Target, the HK97 gp10 family phage protein from Pseudoglutamicibacter cumminsii: MRIETKGLAKAARKLSPRDAHTIAGRVTEVAAVQLCNTAKTRTPVDTGHLRDSARWEAEIGQTQMIARVEYGADYAYWVEHGTSGPNGRPARRFVASSLEDVAPKYHEQLLKALRAGLVKKR

Starting nanobody, numbered sequentially along the chain: QVQLQESGGGLVQPGGSLTLSCAASGYPFYAIDNGWFRQAPGKENEGVAAISYNGRKTTYADSVKGRFTISRDNAKDTVYLRMNSLKPEDTAIYYCASGLELSLRAGDYDYWGQGTQVTVSS

Every structure and binding effect described here was computed, not measured.

## Round 1: Y30→W

Y30, in the binder's CDR1, rested against V27 and V30 on a target helix. For Y30→W, the model expected binding to hold. The binder shifted, but W30 covered the same valines, so the larger ring apparently added little. The starting design remained the best so far.

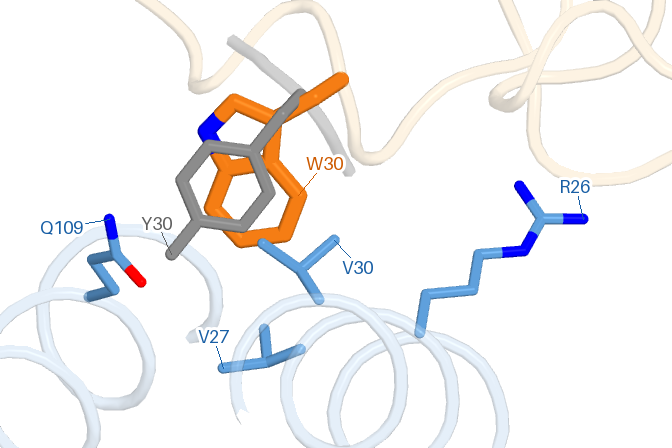
Y30→W beside target R26, V27, V30 and Q109, with the old side chain gray, the new one orange and target residues blue. These views use one predicted model apiece and draw its polar contacts as dashes; the discussion ignores those that don't recur across predictions.

## Round 2: Y53→F

In CDR2, Y53 lay against target R26 and hydrogen-bonded to target E29. Modeling suggested that, upon Y53→F, the binder gained a great deal of affinity.

F53 packed against both residues, and the binder repositioned. Its N54 now hydrogen-bonded to E29, its R56 formed a salt bridge there, and its I32 reached target L118, although its Y111 stopped packing against target K120. Removing the hydroxyl may have let the ring settle on the nonpolar stems of R26 and E29 while neighbors served the carboxylate. The swap was kept.

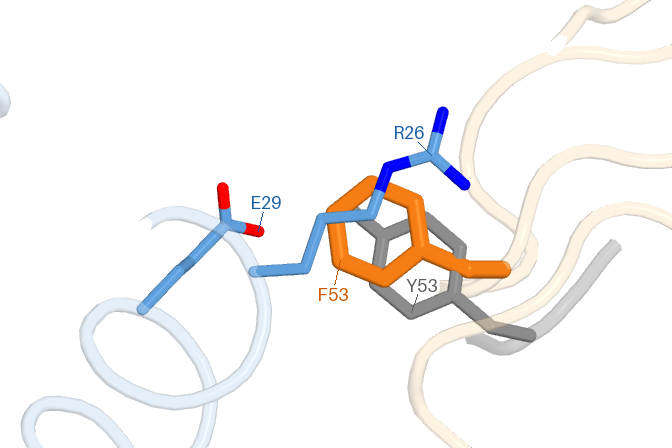
Y53→F with target R26 and E29.

## Round 3: A31→V

A31 of CDR1 hydrogen-bonded to target R26 through its backbone. With A31→V, predicted binding came out stronger than for the best design so far.

V31 preserved that bond and added packing against target R26 and V27, probably filling space that alanine left empty. Binder Y27 also gained contact with target A116 and a hydrogen bond to the backbone of target A113, while binder I32 and D110 drew back from target L118 and V119, respectively. V31 was carried forward alongside F53.

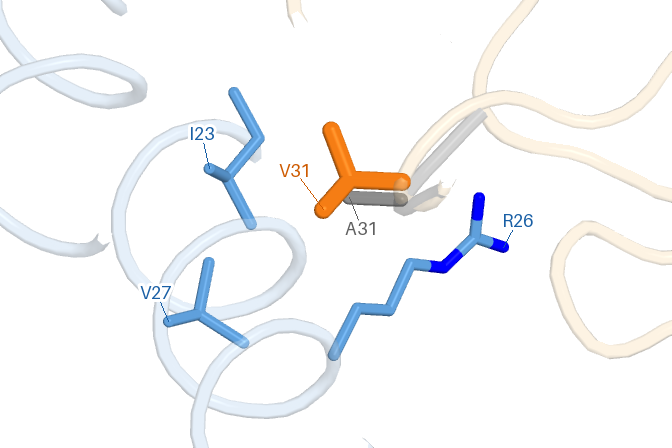
A31→V with target I23, R26 and V27.

## Round 4: P28→A, R56→K and E101→D

Binder P28 sat against target A113, binder R56 lay on target W56, and E101 of CDR3 grazed target R26. Compared with the best design so far, the three swaps produced looser predicted binding.

A28 only brushed target A113 and A116, K56 hardly reached W56, and D101 grazed target R18. Binder I32 regained L118, but binder Y27 lost its hydrogen bond. Lysine lacks the flat guanidinium group that stacks well on tryptophan, which may have mattered, though no single swap could be blamed. None was kept.

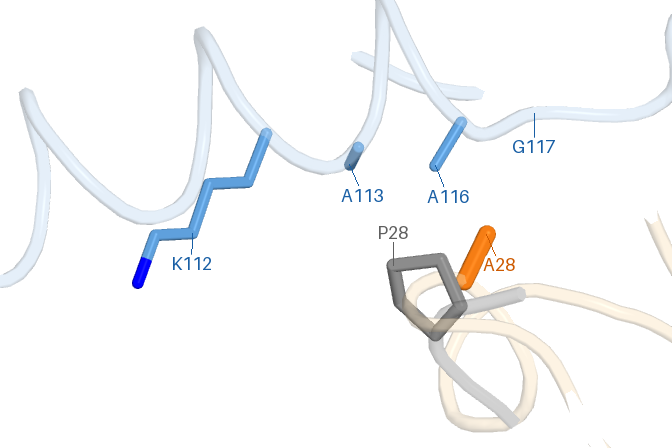
P28→A with target K112, A113, A116 and G117.

## Round 5: Y27→V, N54→V and R56→V

Binder Y27 hydrogen-bonded to the target's A113 backbone and covered A116, G117 and L118. Binder N54 bonded to target E29, and binder R56 leaned on target W56. For these three valines, the model expected binding to fall steeply.

The binder's V27 only skimmed L118, and its V54 and V56 had no lasting contact. Its V31 and F53 also lost some packing. Valine is short and has no side-chain hydrogen-bond donor, so the damage was plausibly shared. The variant was dropped.

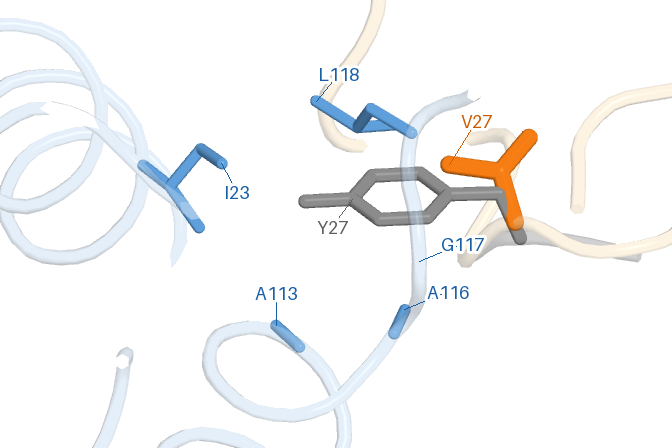
Y27→V with target I23, A113, A116, G117 and L118.

## Round 6: I32→V

I32 in CDR1 had only glancing contact with target R26 and L118. Modeling suggested that, upon I32→V, the binder retained its affinity.

V32 grazed the same residues, so the deleted methyl group had probably contributed little. Binder Y27 and V31 lost some contacts without evident cost. The best design so far kept I32.

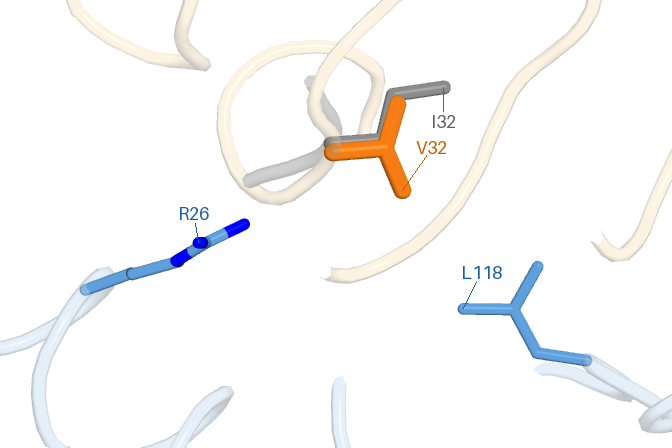
I32→V with target R26 and L118.

## Round 7: L100→V

L100 in CDR3 packed against target D19, I23 and L118, and its backbone hydrogen-bonded to target R26. With L100→V, computed binding came out weaker than for the best design so far.

V100 kept I23 and the backbone bond but no longer reached D19 or L118. Binder P28 picked up target K112 and binder V31 picked up I23, evidently without making up the difference. Leucine's reach seemed to matter, and it stayed.

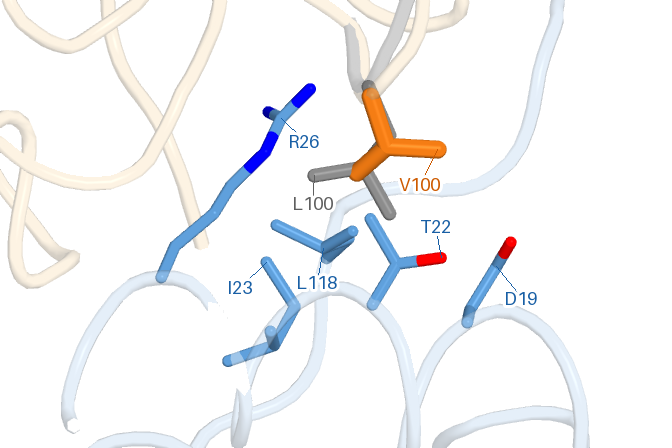
L100→V with target D19, T22, I23, R26 and L118.

## Round 8: P28→S

The ring of binder P28 rested on target A113. Compared with the best design so far, P28→S produced looser binding in the model.

S28 still touched A113, but neighboring Y27 lost its hydrogen bond to that residue and its packing on target L118. A polar hydroxyl may have been a poor partner for alanine's methyl group. Serine was not adopted.

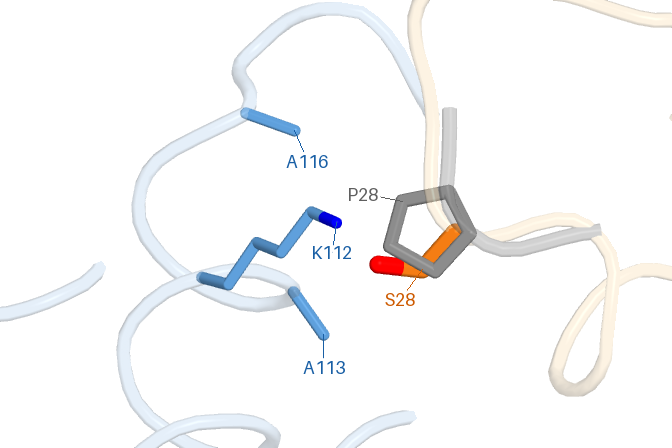
P28→S with target K112, A113 and A116.

## Round 9: Y111→I

Y111 of CDR3 lay against L118 and V119 in the target's C-terminal loop and hydrogen-bonded to the V119 backbone. For Y111→I, the model expected binding to stay about level.

I111 kept only the L118 contact. This suggested that nonpolar cover of that leucine mattered more than the hydrogen bond. Y111 remained in the best design so far.

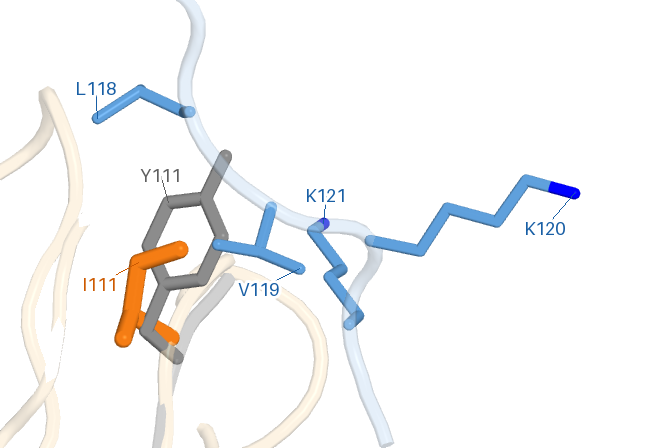
Y111→I with target L118, V119, K120 and K121.

## Round 10: I32→W, N54→H and L100→K

Binder I32 skimmed target R26 and L118, and binder N54 bonded to target E29. Binder L100 covered target D19, I23 and L118, with a backbone bond to R26. Modeling suggested that, upon these swaps, the binder lost much of its affinity.

The binder moved. W32 met I23, and K100 gave up L118 but formed a salt bridge with D19. H54 found no stable partner, and binder Y27 lost its hydrogen bond and much of its packing. Added bulk and charge near a nonpolar patch may have displaced the loops, at a cost the salt bridge did not repay. All three were discarded.

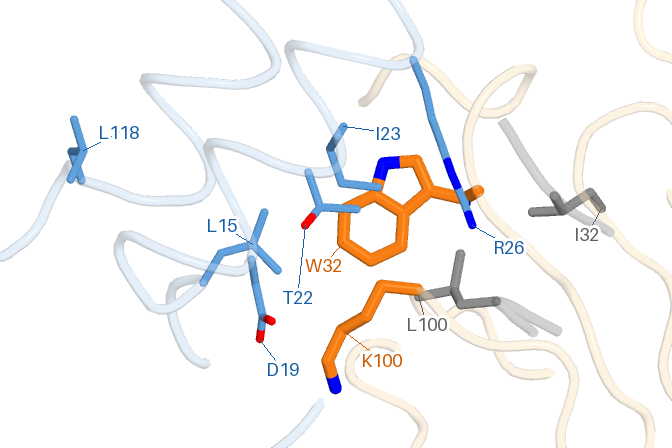
L100→K and I32→W with target L15, D19, T22, I23, R26 and L118.

## Round 11: D33→E

D33 in CDR1 formed a salt bridge with target R26. With D33→E, predicted binding came out weaker than for the best design so far.

E33 kept the bridge and even added packing against R26, so the contacts did not explain the decline. Perhaps the longer, more flexible side chain placed its charge less favorably. Aspartate stayed.

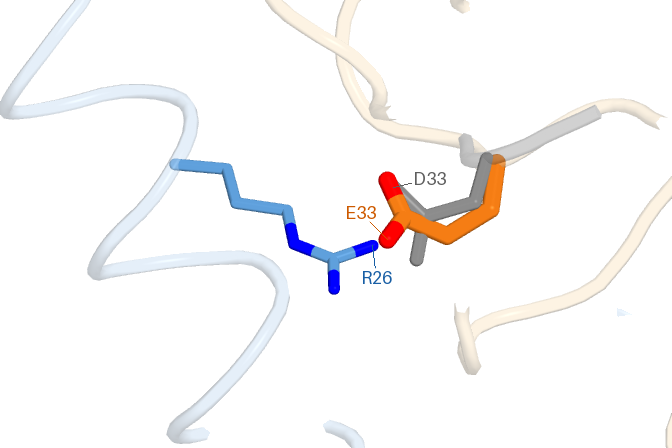
D33→E with target R26.

## Round 12: D33→Y

This round again replaced the binder's salt-bridge partner for target R26. Compared with the best design so far, D33→Y produced far looser predicted binding.

The model could not place the binder reliably, leaving no contacts to interpret. Tyrosine removed the charge and added bulk, and together with round 11 this pointed to a preference for a short acid. The swap was rejected.

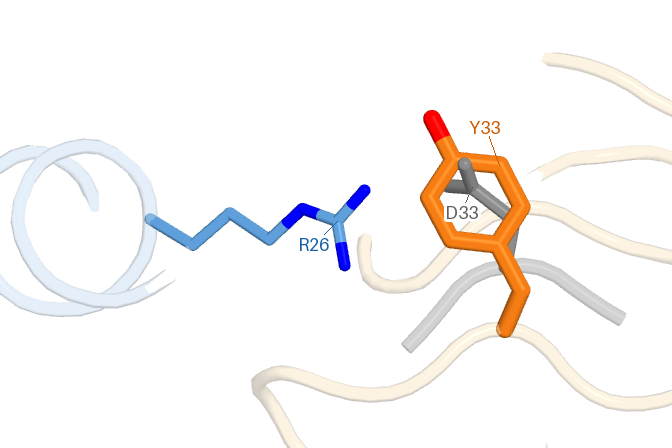
D33→Y with target R26.

## Round 13: D33→L, F53→V and N54→A

Binder D33 paired with target R26, binder F53 covered R26 and target E29, and binder N54 bonded to E29. For these swaps together, the model expected binding to fall sharply.

No dependable arrangement of the complex emerged. Losing the acid, the ring and the amide at once probably removed much of the grip on this helix, although their shares could not be separated. The best design so far stood.

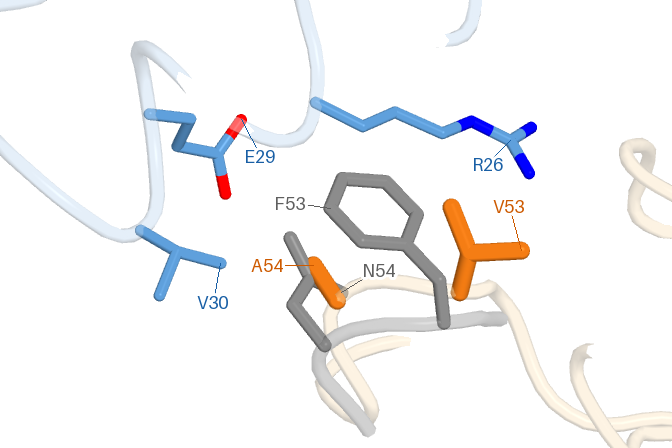
F53→V and N54→A with target R26, E29 and V30, the variant overlaid on the earlier design's pose.

## Round 14: Y111→D

Binder Y111 covered target L118 and V119 and bonded to the latter's backbone. Modeling suggested that, upon Y111→D, the binder lost affinity.

D111 made no persistent contact, despite the target's nearby K120 and K121. Since isoleucine had been tolerated, the likely problem was the loss of nonpolar surface against L118. Tyrosine was retained.

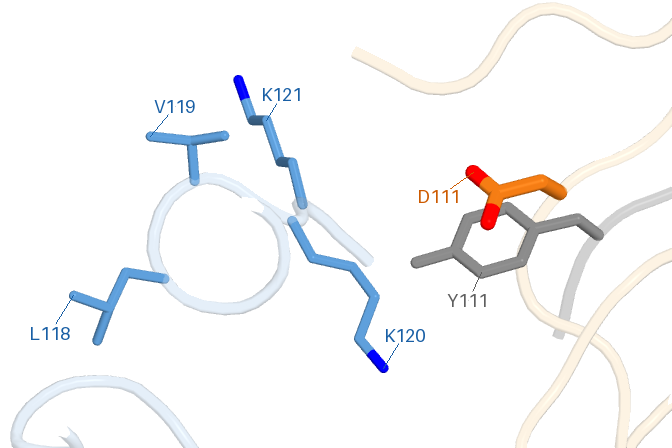
Y111→D with target L118, V119, K120 and K121.

## Round 15: Y27→S, Y30→R and F53→P

Binder Y27 bonded to target A113 and spanned A116 through L118. Binder Y30 rested on target V27 and V30, and binder F53 on target R26 and E29. With all three replaced, computed binding came out far weaker than for the best design so far.

The binder's position became too uncertain to read. Removing these rings probably stripped away much of the nonpolar packing, and proline may also have distorted CDR2. None of the swaps went forward.

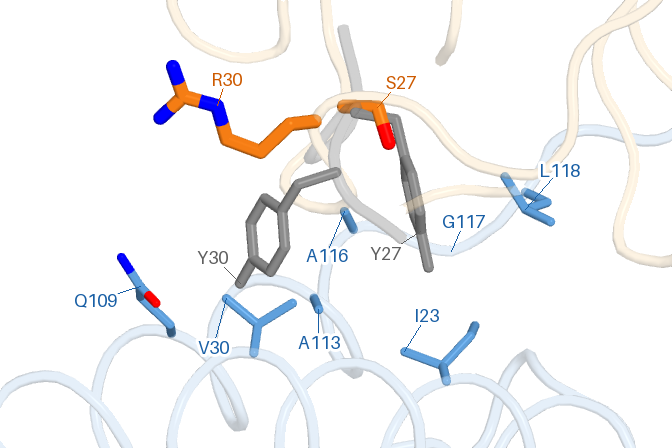
Y27→S and Y30→R with target I23, V30, Q109, A113, A116, G117 and L118, the variant overlaid on the earlier design's pose.

## Round 16: F53→W

Binder F53 lay across target R26 and E29. Compared with the best design so far, F53→W produced looser modeled binding.

W53 touched both residues, but binder N54 lost its hydrogen bond to E29. That bond had also been absent with tyrosine at 53, suggesting that a plain phenyl ring best let N54 approach the glutamate. F53 was kept.

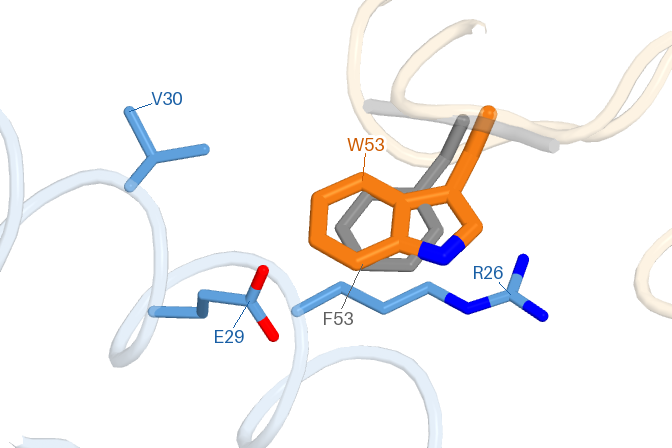
F53→W with target R26, E29 and V30.

## Round 17: P28→A, I32→V and N34→A

In CDR1, P28 touched target A113, I32 grazed target R26 and L118, and N34 had no lasting target contact. For these three swaps, the model expected binding to rise.

A28 kept A113, and both A28 and V32 packed against L118, while A34 stayed off the target. Binder L100 left L118 for target T22 and V119, and binder D110 also reached V119. Binder Y27 and Y111 lost their hydrogen bonds to A113 and V119, respectively.

Smaller side chains may have let CDR1 close around L118. Yet I32→V alone had been neutral, P28→A had appeared in a weaker variant, and N34→A was never tried alone, so the credit belonged to the combination. All three were kept.

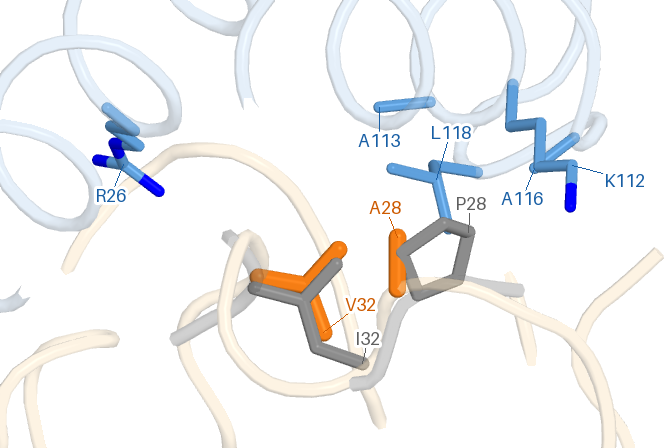
P28→A and I32→V with target R26, K112, A113, A116 and L118.

## What the predictions favored

The best design overall carried P28→A, A31→V, I32→V, N34→A and Y53→F. It had a confidently modeled interface and was predicted to bind far more strongly than the start.

Final nanobody: QVQLQESGGGLVQPGGSLTLSCAASGYAFYVVDAGWFRQAPGKENEGVAAISFNGRKTTYADSVKGRFTISRDNAKDTVYLRMNSLKPEDTAIYYCASGLELSLRAGDYDYWGQGTQVTVSS

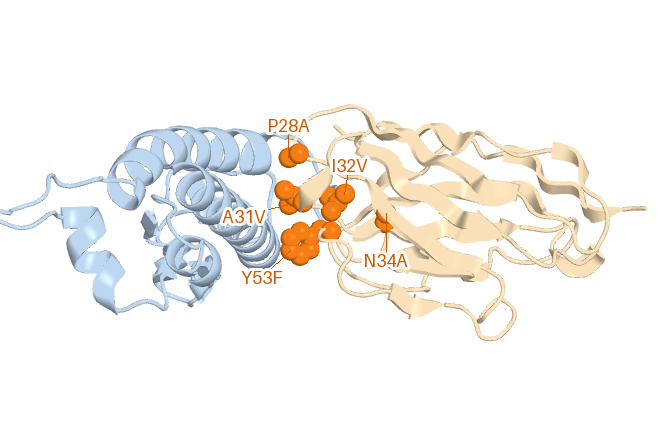
The final complex, with the target pale blue, the binder pale orange and side chains that differ from the start as orange spheres.

Around target R26 and E29, the predictions favored a short acid at binder position 33, valine at 31 and phenylalanine at 53. Binder N54, bonded to E29, and R56, resting on target W56, looked worth keeping, though they were only changed in groups.

Elsewhere the target appeared to want nonpolar cover. Binder A28, V31, V32 and Y111 gathered around target L118, with isoleucine tolerated at 111 when tried, and binder L100 reached across target D19, T22, I23 and V119. The aromatic rings at binder 27 and 30 lay against target K112 and V30, respectively. At the edge, binder D110 formed a salt bridge with target R122.

The predictions argued against lengthening or neutralizing the acid at binder 33, using tyrosine or tryptophan at 53, shortening L100, placing serine at 28 or aspartate at 111, and removing several of the binder's contact side chains at once.